Target, a HigA family addiction module antitoxin from an unclassified Caballeronia (possibly a single domain of it): MQTHPARTPGTALKDLLEKNQLKQSEAAKKLEISEALLSLMIKDKARITTDMAVKIERVIGGSADQLVYPQLVADLAKAREAA

Starting antibody Fv: VH: DVQLQESGPSLVKPSQTLSLTCSVTGDVSEYSAWSWIRKFPGNRLEYMGYVFYAGVTFYNPSLKSRISITRDTSKNQYYLDLNSVTTEDTATYYCANDNLEYWGQGTLVTVSA VL: DIVLTQSPATLSVTPGNSVSLSCRASQSISDDLHWYQQKSHESPRLLIKYARILQSGIPSRFSGSGSGTDFTLSINSVETEDFGMYFCQQSITLPLTFGGGTKLEIK

Backbone model:
């Protein structure tokens, strides 16, 4: 498994939109979600579900893995502390 | 948007540990990540490593396990420790966010006897 | 590690003229090349992400091009506030690496 880049899910999503020359309003429309939810995901304030990550990959491009794996790593780290 | 500020001593003696703090304010979350970068005299930049809010780290192999990056999420502070410093560690130290878009102001650390 | 080689090391220019700064990578980095400006006593300022994406608040006289191993930052009609250091940075592999910089100075 390749070492994960430094980028957070929100940063990866923002970069993906910029590479595709999509404003947040256009991307939200394509994804059929509110601009508010998209903004929160870009700010790392809302979780990107696996279903949403695959939808982003299918509709816009990029890799769903780059959105989901950093969240999984954080979840496991948190779970290990609680144990 | 986020704001970052480095703090710590400006003078460290050889063989001691260089310890710096990055204080972060603004839009942060449990998925955020923070990097340390240094700039040597002569304008060479070196990426030192990162820490995620959740505690996962990466360290540049060039630092040969002399580096430790830790955090206190209740204070939103991220700490750099560099052990066994020499005069070659004299540099301006910066903290930044994950993609190096937002940088602190930098703090000059001189390693001198 | 991926080595980024910037040239020239120093570039002297009269304001109003245009310049190009080169960054060459030791292996392909696709589009994962970013440009920074650093003036005296300031932190680096991100100008361009992913070879060509101009960042908000950066004047349109800045542009970037290239992919793979050869990248160029162009400044059309240099202004006095543009003088300072310019660095490229790659983000395709860890550790992240920077070029050695180009100093842009008044002729």
């Amino acid at each position: 498994m390749q070492t994960h880049p430094a980028r957070t899910p929100g940063t990866a999503l923002k970069d993906l939109l910029e590479k595709n020359q999509l404003k947040q309003s256009e991307a939200a429309k394509k994804l059929e979600i509110s601009e508010a939810l998209l903004s929160l995901m870009i700010k790392d304030k809302a979780r990107i579900t696996t279903d949403m990550a695959v939808k982003i990959e299918r509709v816009i491009g990029g890799s769903a893995d780059q959105l989901v794996y950093p969240q999984l790593v954080a979840d496991l780290a948190k779970a290990r502390e609680a144990a | 948007d986020v704001q970052l500020q480095e703090s710590g001593p400006s003078l460290v003696k050889p063989s001691q540990t260089l310890s710096l703090t990055c204080s972060v304010t603004g839009d942060v979350s449990e998925y955020s990540a923070w990097s340390w970068i240094r700039k040597f005299p002569g304008n060479r930049l070196e990426y030192m490593g990162y820490v995620f809010y959740a505690g996962v780290t990466f360290y540049n192999p060039s630092l040969k396990s002399r580096i430790s990056i830790t955090r206190d999420t209740s204070k939103n502070q991220y700490y750099l420790d560099l052990n066994s410093v020499t005069t070659e560690d004299t540099a301006t130290y910066y903290c930044a966010n994950d993609n190096l878009e937002y940088w602190g102001q930098g703090t000059l650390v001189t390693v001198s006897a | 590690d991926i080595v980024l080689t910037q040239s020239p090391a120093t570039l002297s220019v009269t304001p109003g003229n245009s310049v190009s700064l080169s960054c060459r990578a030791s292996q392909s980095i696709s589009d994962d090349l970013h440009w920074y400006q650093q003036k005296s006593h300031e932190s680096p300022r991100l100008l361009i992400k992913y070879a060509r994406i101009l960042q908000s608040g950066i004047p349109s006289r800045f542009s970037g091009s290239g992919s793979g191993t050869d990248f160029t930052l162009s400044i059309n009609s240099v202004e006095t506030e543009d003088f300072g250091m310019y660095f490229c940075q790659q983000s395709i592999t860890l550790p992240l690496t920077f070029g050695g910089g180009t100093k842009l100075e008044i002729k």

The site takes in the target's N-terminal loop (Q2 and H4 to T8), a charged helical stretch from P9 to K19, the turn around K43 and D44, and a helix from P70 to E81. Residues are numbered sequentially along each chain, not by an antibody scheme. All structures and effects on binding here are computed, not measured. Each variant is compared with the parent sequence, the best so far, and its mutations are carried forward only if it improves on it.

What does light-chain Q55R do? In CDR-L2, Q55 only grazes target E18. The mutation is predicted to weaken binding. Although its charge suits E18, the arginine finds no steady partner, and heavy-chain polar contacts with target T8, D44 and E81 disappear. The local contacts do not explain those distant losses.

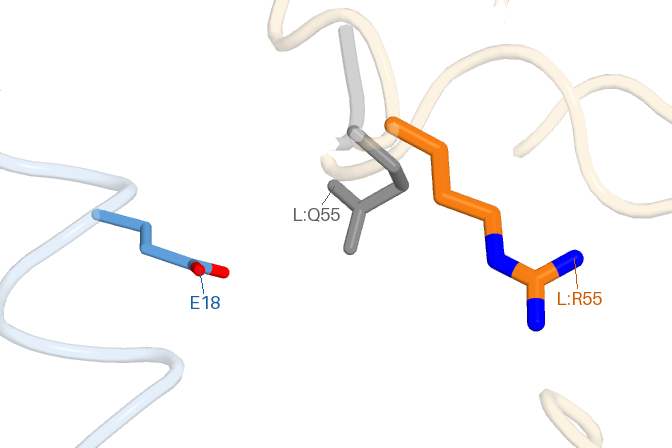
Light-chain Q55R near target E18, with the old side chain gray, the new one orange and target residues blue. Throughout, dashed lines are the polar contacts of just the one model drawn; a bond that most other predictions lack is treated as absent in the text.

How do heavy-chain S29L, Y50N and D98S fare together? S29 in CDR-H1 hydrogen-bonds to the backbone of target D44, Y50 in CDR-H2 lies against target A6, and D98 in CDR-H3 hydrogen-bonds to target T8 and T11. Predicted binding weakens. The antibody shifts, L29 has no stable contact, and N50 and S98 only brush the target. Losing the hydrogen bonds at 98 is a plausible cause, though this variant cannot separate the mutations.

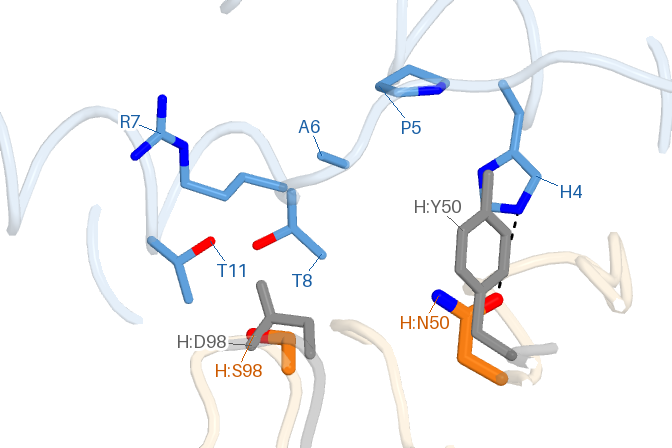
Heavy-chain D98S and Y50N beside target H4 to T8 and T11.

What about heavy-chain S29A and E30S with light-chain S30N? Heavy-chain S29 bonds to target D44 and E30 forms a salt bridge with target K78, while light-chain S30 has no steady contact. Binding is predicted to stay about the same. A29 still rests on D44, heavy-chain S30 makes a backbone hydrogen bond with it, and light-chain N30 remains free. The original side-chain bonds appear replaceable.

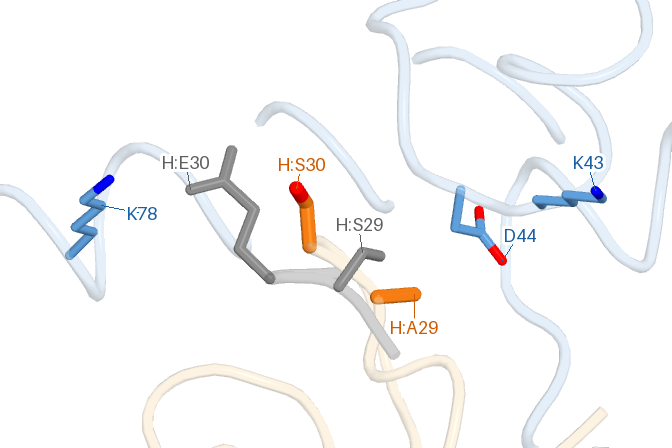
Heavy-chain S29A and E30S with target K43, D44 and K78.

What happens with heavy-chain S29T plus light-chain I53A and L94R? S29 contacts target D44, I53 in CDR-L2 lies against target E18 and K19, and L94 in CDR-L3 has no steady partner. This combination is predicted to weaken binding greatly. No reliable bound arrangement emerges, so there are no contacts to show which mutation is responsible.

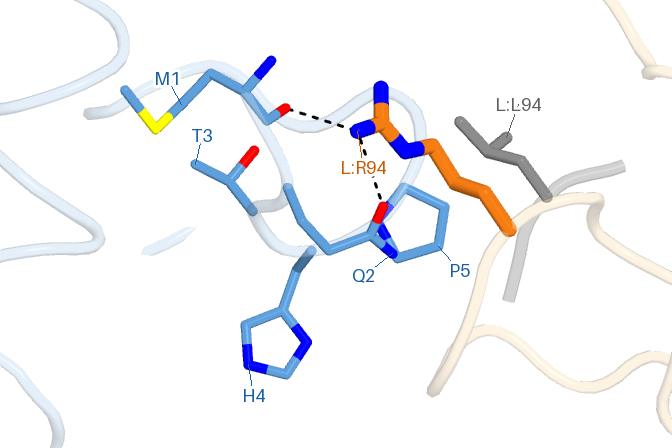
Light-chain L94R near target M1 to P5.

How does heavy-chain Y31F compare? This CDR-H1 tyrosine sits against target D44, Q71 and A74 and hydrogen-bonds to target R47. Predicted binding is essentially unchanged. The phenylalanine lies against all of these residues, and heavy-chain E30 gains a salt bridge with R47. The hydroxyl seems dispensable.

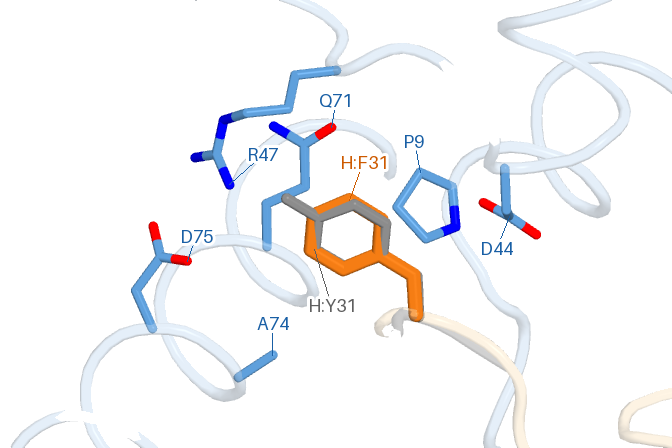
Heavy-chain Y31F among target D44, R47, Q71 and A74.

And heavy-chain Y31D? It puts a short acid in place of the same ring, against target D44, Q71 and A74. The mutation is predicted to strengthen binding, and it enters the parent sequence. D31 itself only skims target T8 and D44, but the antibody resettles: heavy-chain F52 gains contact with target P70 and Y53 with A74, while some other contacts along that helix are lost. Since phenylalanine made no difference, the benefit may come from removing the ring and letting CDR-H2 sit differently.

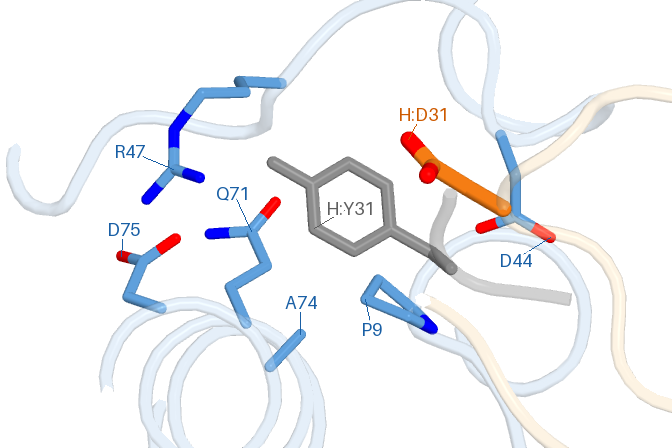
Heavy-chain Y31D among target D44, R47, Q71 and A74.

What does heavy-chain D98S do alone? D98 hydrogen-bonds to target T11 and to both the side chain and backbone of target T8. The model predicts much weaker binding. Serine only brushes target A6 and T11, and heavy-chain D27 loses its salt bridge with target K43. Serine is probably too short to maintain the hydrogen bonds that anchor CDR-H3.

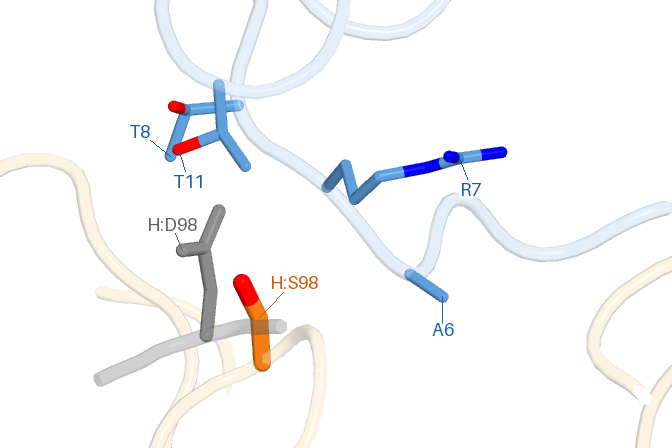
Heavy-chain D98S beside target A6, R7, T8 and T11.

What follows from heavy-chain F52W? F52 in CDR-H2 lies between the target's N-terminal loop and its later helix, touching P5, T8, P70 and A74. Stronger binding is predicted, and W52 is carried forward. Tryptophan keeps those partners and also reaches target R7, P9 and V73. Heavy-chain S32 and Y53 engage target D44, although heavy-chain D27 loses its salt bridges. The larger ring likely fills this mostly nonpolar hollow more completely.

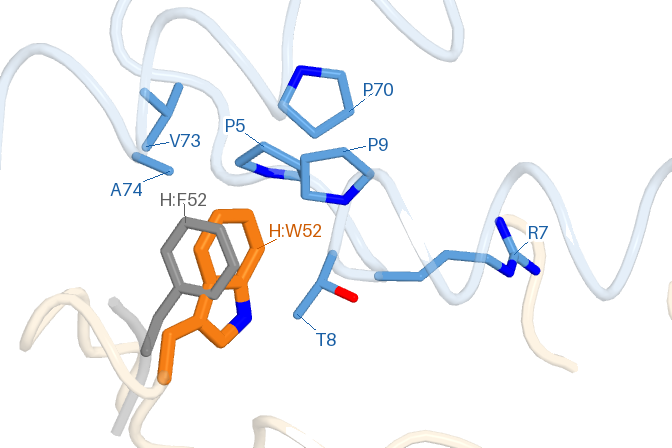
Heavy-chain F52W among target P5, R7, T8, P9, P70, V73 and A74.

How does heavy-chain F58Y fare with light-chain K49Y and I53H? F58 in CDR-H2 rests on target H4. The framework residue K49 forms salt bridges with target D15 and E18, and I53 lies against E18. Together the mutations are predicted to weaken binding. Y58 keeps H4 and H53 turns to target Q21, while Y49 touches E18 without the salt bridges. Removing a positive charge from this acidic patch is a likely contributor.

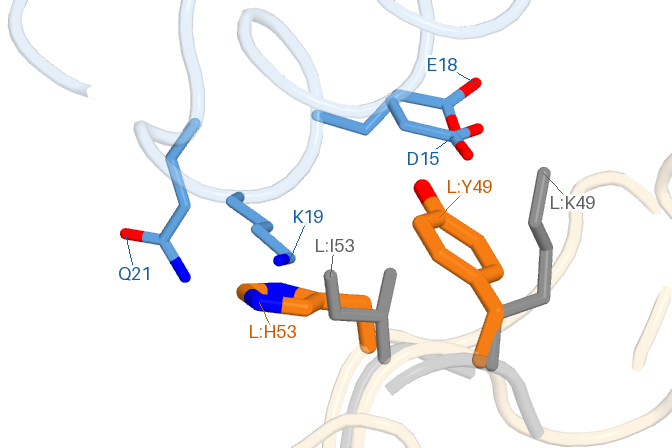
Light-chain K49Y and I53H with target D15, E18, K19 and Q21.

What comes of heavy-chain Y50L and Y53N with light-chain S91N? Y50 hydrogen-bonds to the backbone of target P5, Y53 in CDR-H2 lies across target T8, D44 and K78, and S91 in CDR-L3 hydrogen-bonds to target R7. Predicted binding falls sharply. L50 only grazes target A6, N53 has no lasting contact, and N91 keeps just a backbone bond to R7. The smaller CDR-H2 side chains probably cannot cover the surface the tyrosines did, though neither mutation is isolated.

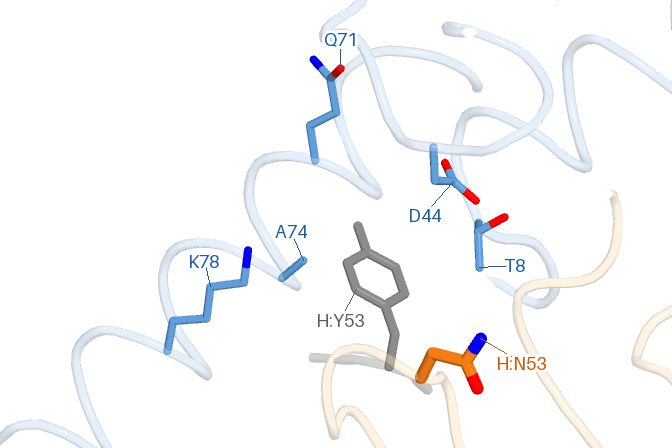
Heavy-chain Y53N near target T8, D44, Q71, A74 and K78.

What about heavy-chain W52D and N99H with light-chain K49V? W52 fills the hollow around target P9 and P70, N99 in CDR-H3 hydrogen-bonds to target D15, and K49 pairs with target D15 and E18. Binding is predicted to be far weaker. The model cannot place the antibody with confidence. A small charged residue in a nonpolar hollow and the loss of the lysine's charge are both plausible causes.

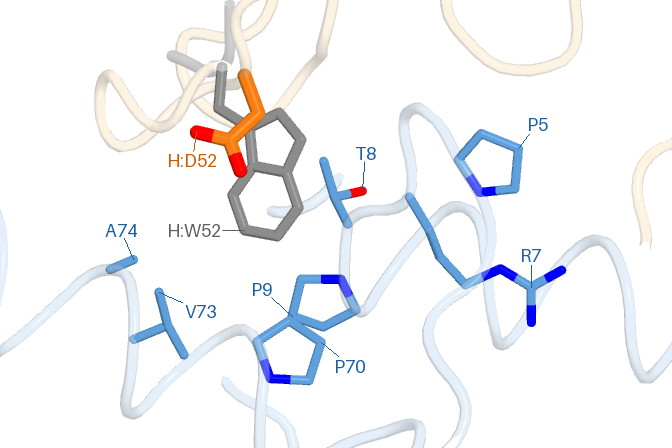
Heavy-chain W52D with target P5, R7 to P9, P70, V73 and A74.

What is the effect of heavy-chain S29E and D98N with light-chain D32E? S29 now only skims target K43 and K45, D98 hydrogen-bonds to target T11 and the T8 backbone, and D32 in CDR-L1 forms a salt bridge with target K19. The variant is predicted to strengthen binding and becomes the parent sequence. N98 keeps the aspartate's bonds and adds one to the backbone of target A6, E32 switches to target R7, and E29 only brushes K43. Unlike serine, asparagine preserves the aspartate's reach, and its amide can donate hydrogen bonds as well as accept them. That and the longer acid at 32 may both help, but the credit cannot be divided.

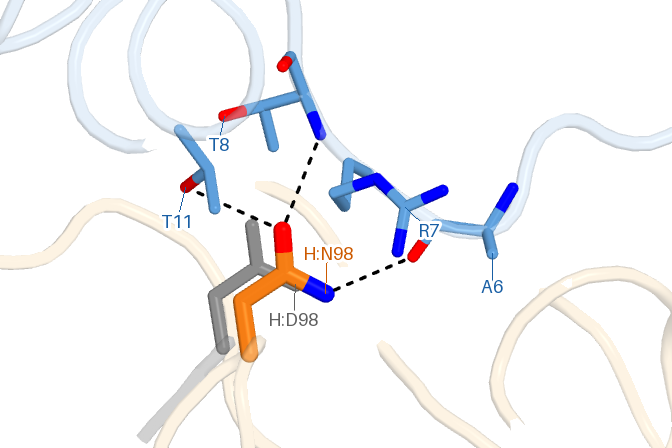
Heavy-chain D98N beside target A6, R7, T8 and T11.

How do heavy-chain E29L and Y50F fare with light-chain Y50F? E29 grazes target K43, and heavy-chain Y50 bonds to the backbone of target P5 and rests on A6. Light-chain Y50 in CDR-L2 hydrogen-bonds to target D15 and lies against K19. The prediction is weaker binding. L29 stays peripheral, and both phenylalanines remain against the target without the hydrogen bonds. Heavy-chain F58 also loses target H4. Either missing hydroxyl could matter.

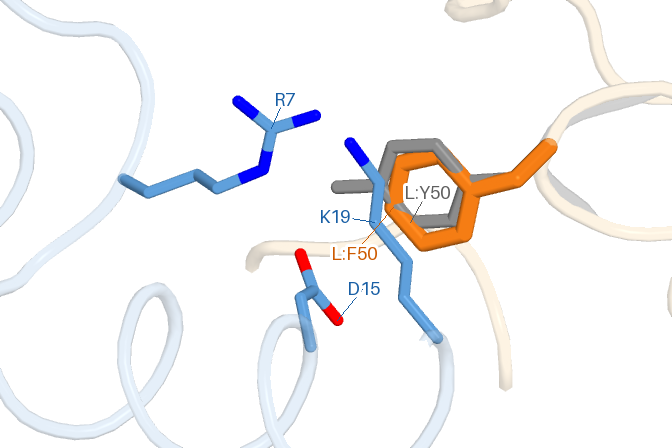
Light-chain Y50F with target R7, D15 and K19.

What does light-chain Y50F do by itself? It removes the hydroxyl that bonds to target D15 from a ring lying against D15 and K19. Predicted binding holds about level. The ring stays in place, and light-chain E32 gains a salt bridge with K19. This hydroxyl looks optional, which points to the heavy-chain mutations in the previous variant, perhaps the lost bond to target P5.

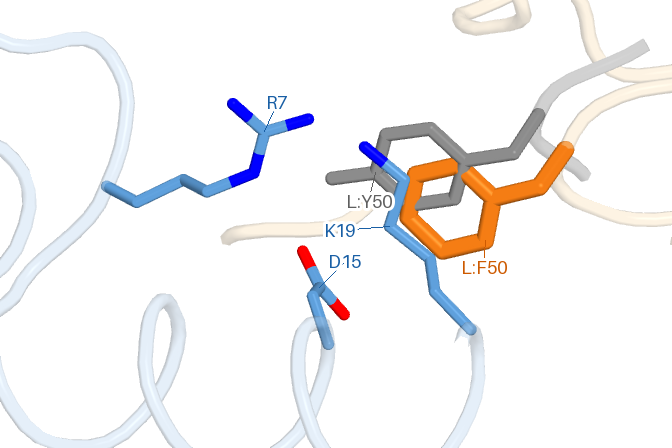
Light-chain Y50F as a single mutation, with target R7, D15 and K19.

What does light-chain I92V do? I92 in CDR-L3 makes no steady target contact. No appreciable change in binding is predicted. Valine only brushes target Q2, so a small trim at the edge of the site probably has little to affect.

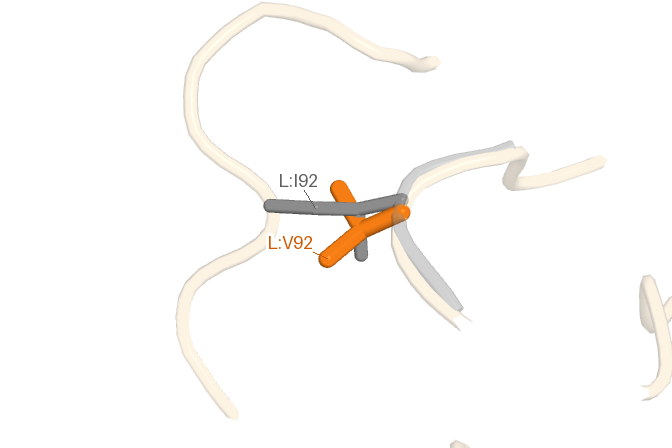
Light-chain I92V, with no target residue close enough to be drawn.

What happens with heavy-chain S32D and Y50V plus light-chain S91R? S32 in CDR-H1 hydrogen-bonds to target D44, Y50 contacts target P5 and A6, and S91 hydrogen-bonds to target R7. This set is predicted to weaken binding. D32 puts an acid beside D44, R91 puts a positive charge beside R7, and V50 loses touch with the target. Heavy-chain N98 also loses its bonds to the backbone of target A6 and T8. Charge repulsion and the missing ring could each contribute.

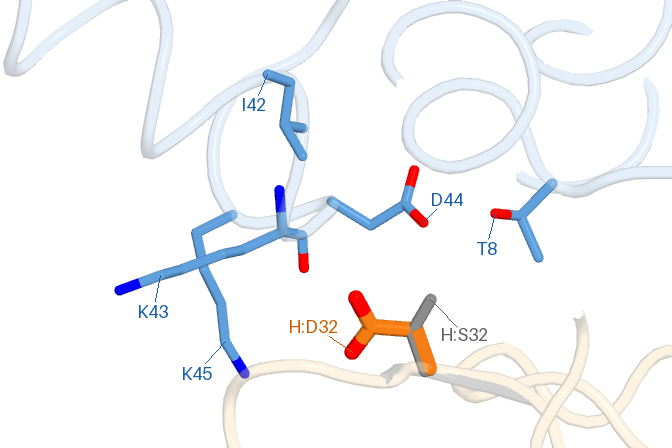
Heavy-chain S32D near target T8 and I42 to K45.

How does heavy-chain N99E fare with light-chain K49R and L94A? N99 rests on target T11 and hydrogen-bonds to D15, and K49 pairs with target D15 and E18. L94 now lies across target Q2, H4 and A6. Binding is expected to weaken. R49 keeps the salt bridges, but E99 brings its negative charge close to D15, and A94 only grazes Q2 and H4. Heavy-chain N98 also loses its bond to target T8. The charge clash and reduced contact with the N-terminal loop are the likelier causes.

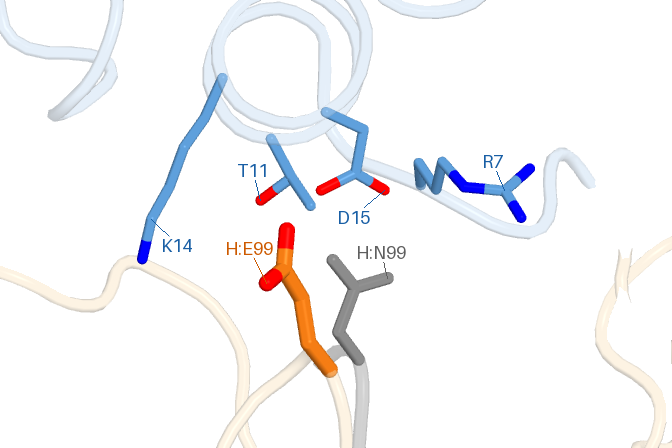
Heavy-chain N99E with target R7, T11, K14 and D15.

The best design overall carries heavy-chain S29E, Y31D, F52W and D98N with light-chain D32E. It is predicted to bind far more strongly than the starting antibody, with a confidently modelled interface.

Its sequence: VH: DVQLQESGPSLVKPSQTLSLTCSVTGDVEEDSAWSWIRKFPGNRLEYMGYVWYAGVTFYNPSLKSRISITRDTSKNQYYLDLNSVTTEDTATYYCANNNLEYWGQGTLVTVSA VL: DIVLTQSPATLSVTPGNSVSLSCRASQSISDELHWYQQKSHESPRLLIKYARILQSGIPSRFSGSGSGTDFTLSINSVETEDFGMYFCQQSITLPLTFGGGTKLEIK

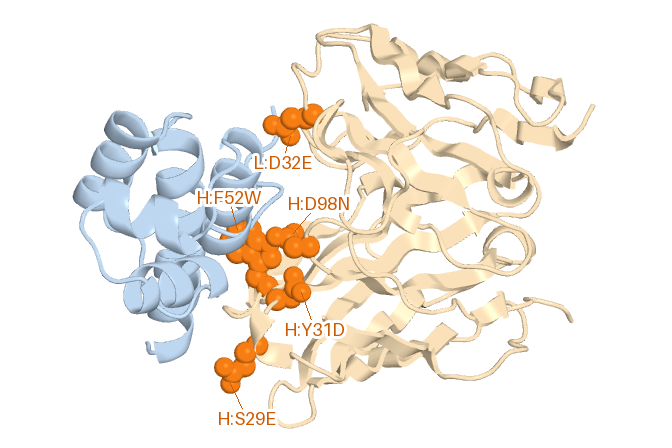
The whole final complex, with the target pale blue, the antibody pale orange and side chains that differ from the start as orange spheres.

The predictions favor a binder that grips the target's N-terminal loop and the helices beside it. The clearest preferences, from single mutations, are in the heavy chain: tryptophan at 52 in the hollow around target P5, P70 and V73, aspartate over an aromatic ring at 31, and a side chain at 98 long enough to hydrogen-bond with target T8 and T11. Asparagine and aspartate both make those bonds, whereas serine does not.

Evidence from combined mutations is less certain. It favors tyrosines at heavy-chain 50 and 53, leucine at light-chain 94 against the target's N-terminus, and a positive charge at light-chain 49 facing target D15 and E18. The best design also pairs light-chain E32 with target R7, and keeps a ring at light-chain 50, where the hydroxyl seems optional. The predictions argue against shrinking the CDR-H2 aromatics, placing acids at heavy-chain 32 or 99 beside target D44 or D15, and putting arginine at light-chain 55 or beside target R7 at light-chain 91. Small neutral side chains appear best suited to heavy-chain 32 and light-chain 91, and an uncharged amide to heavy-chain 99.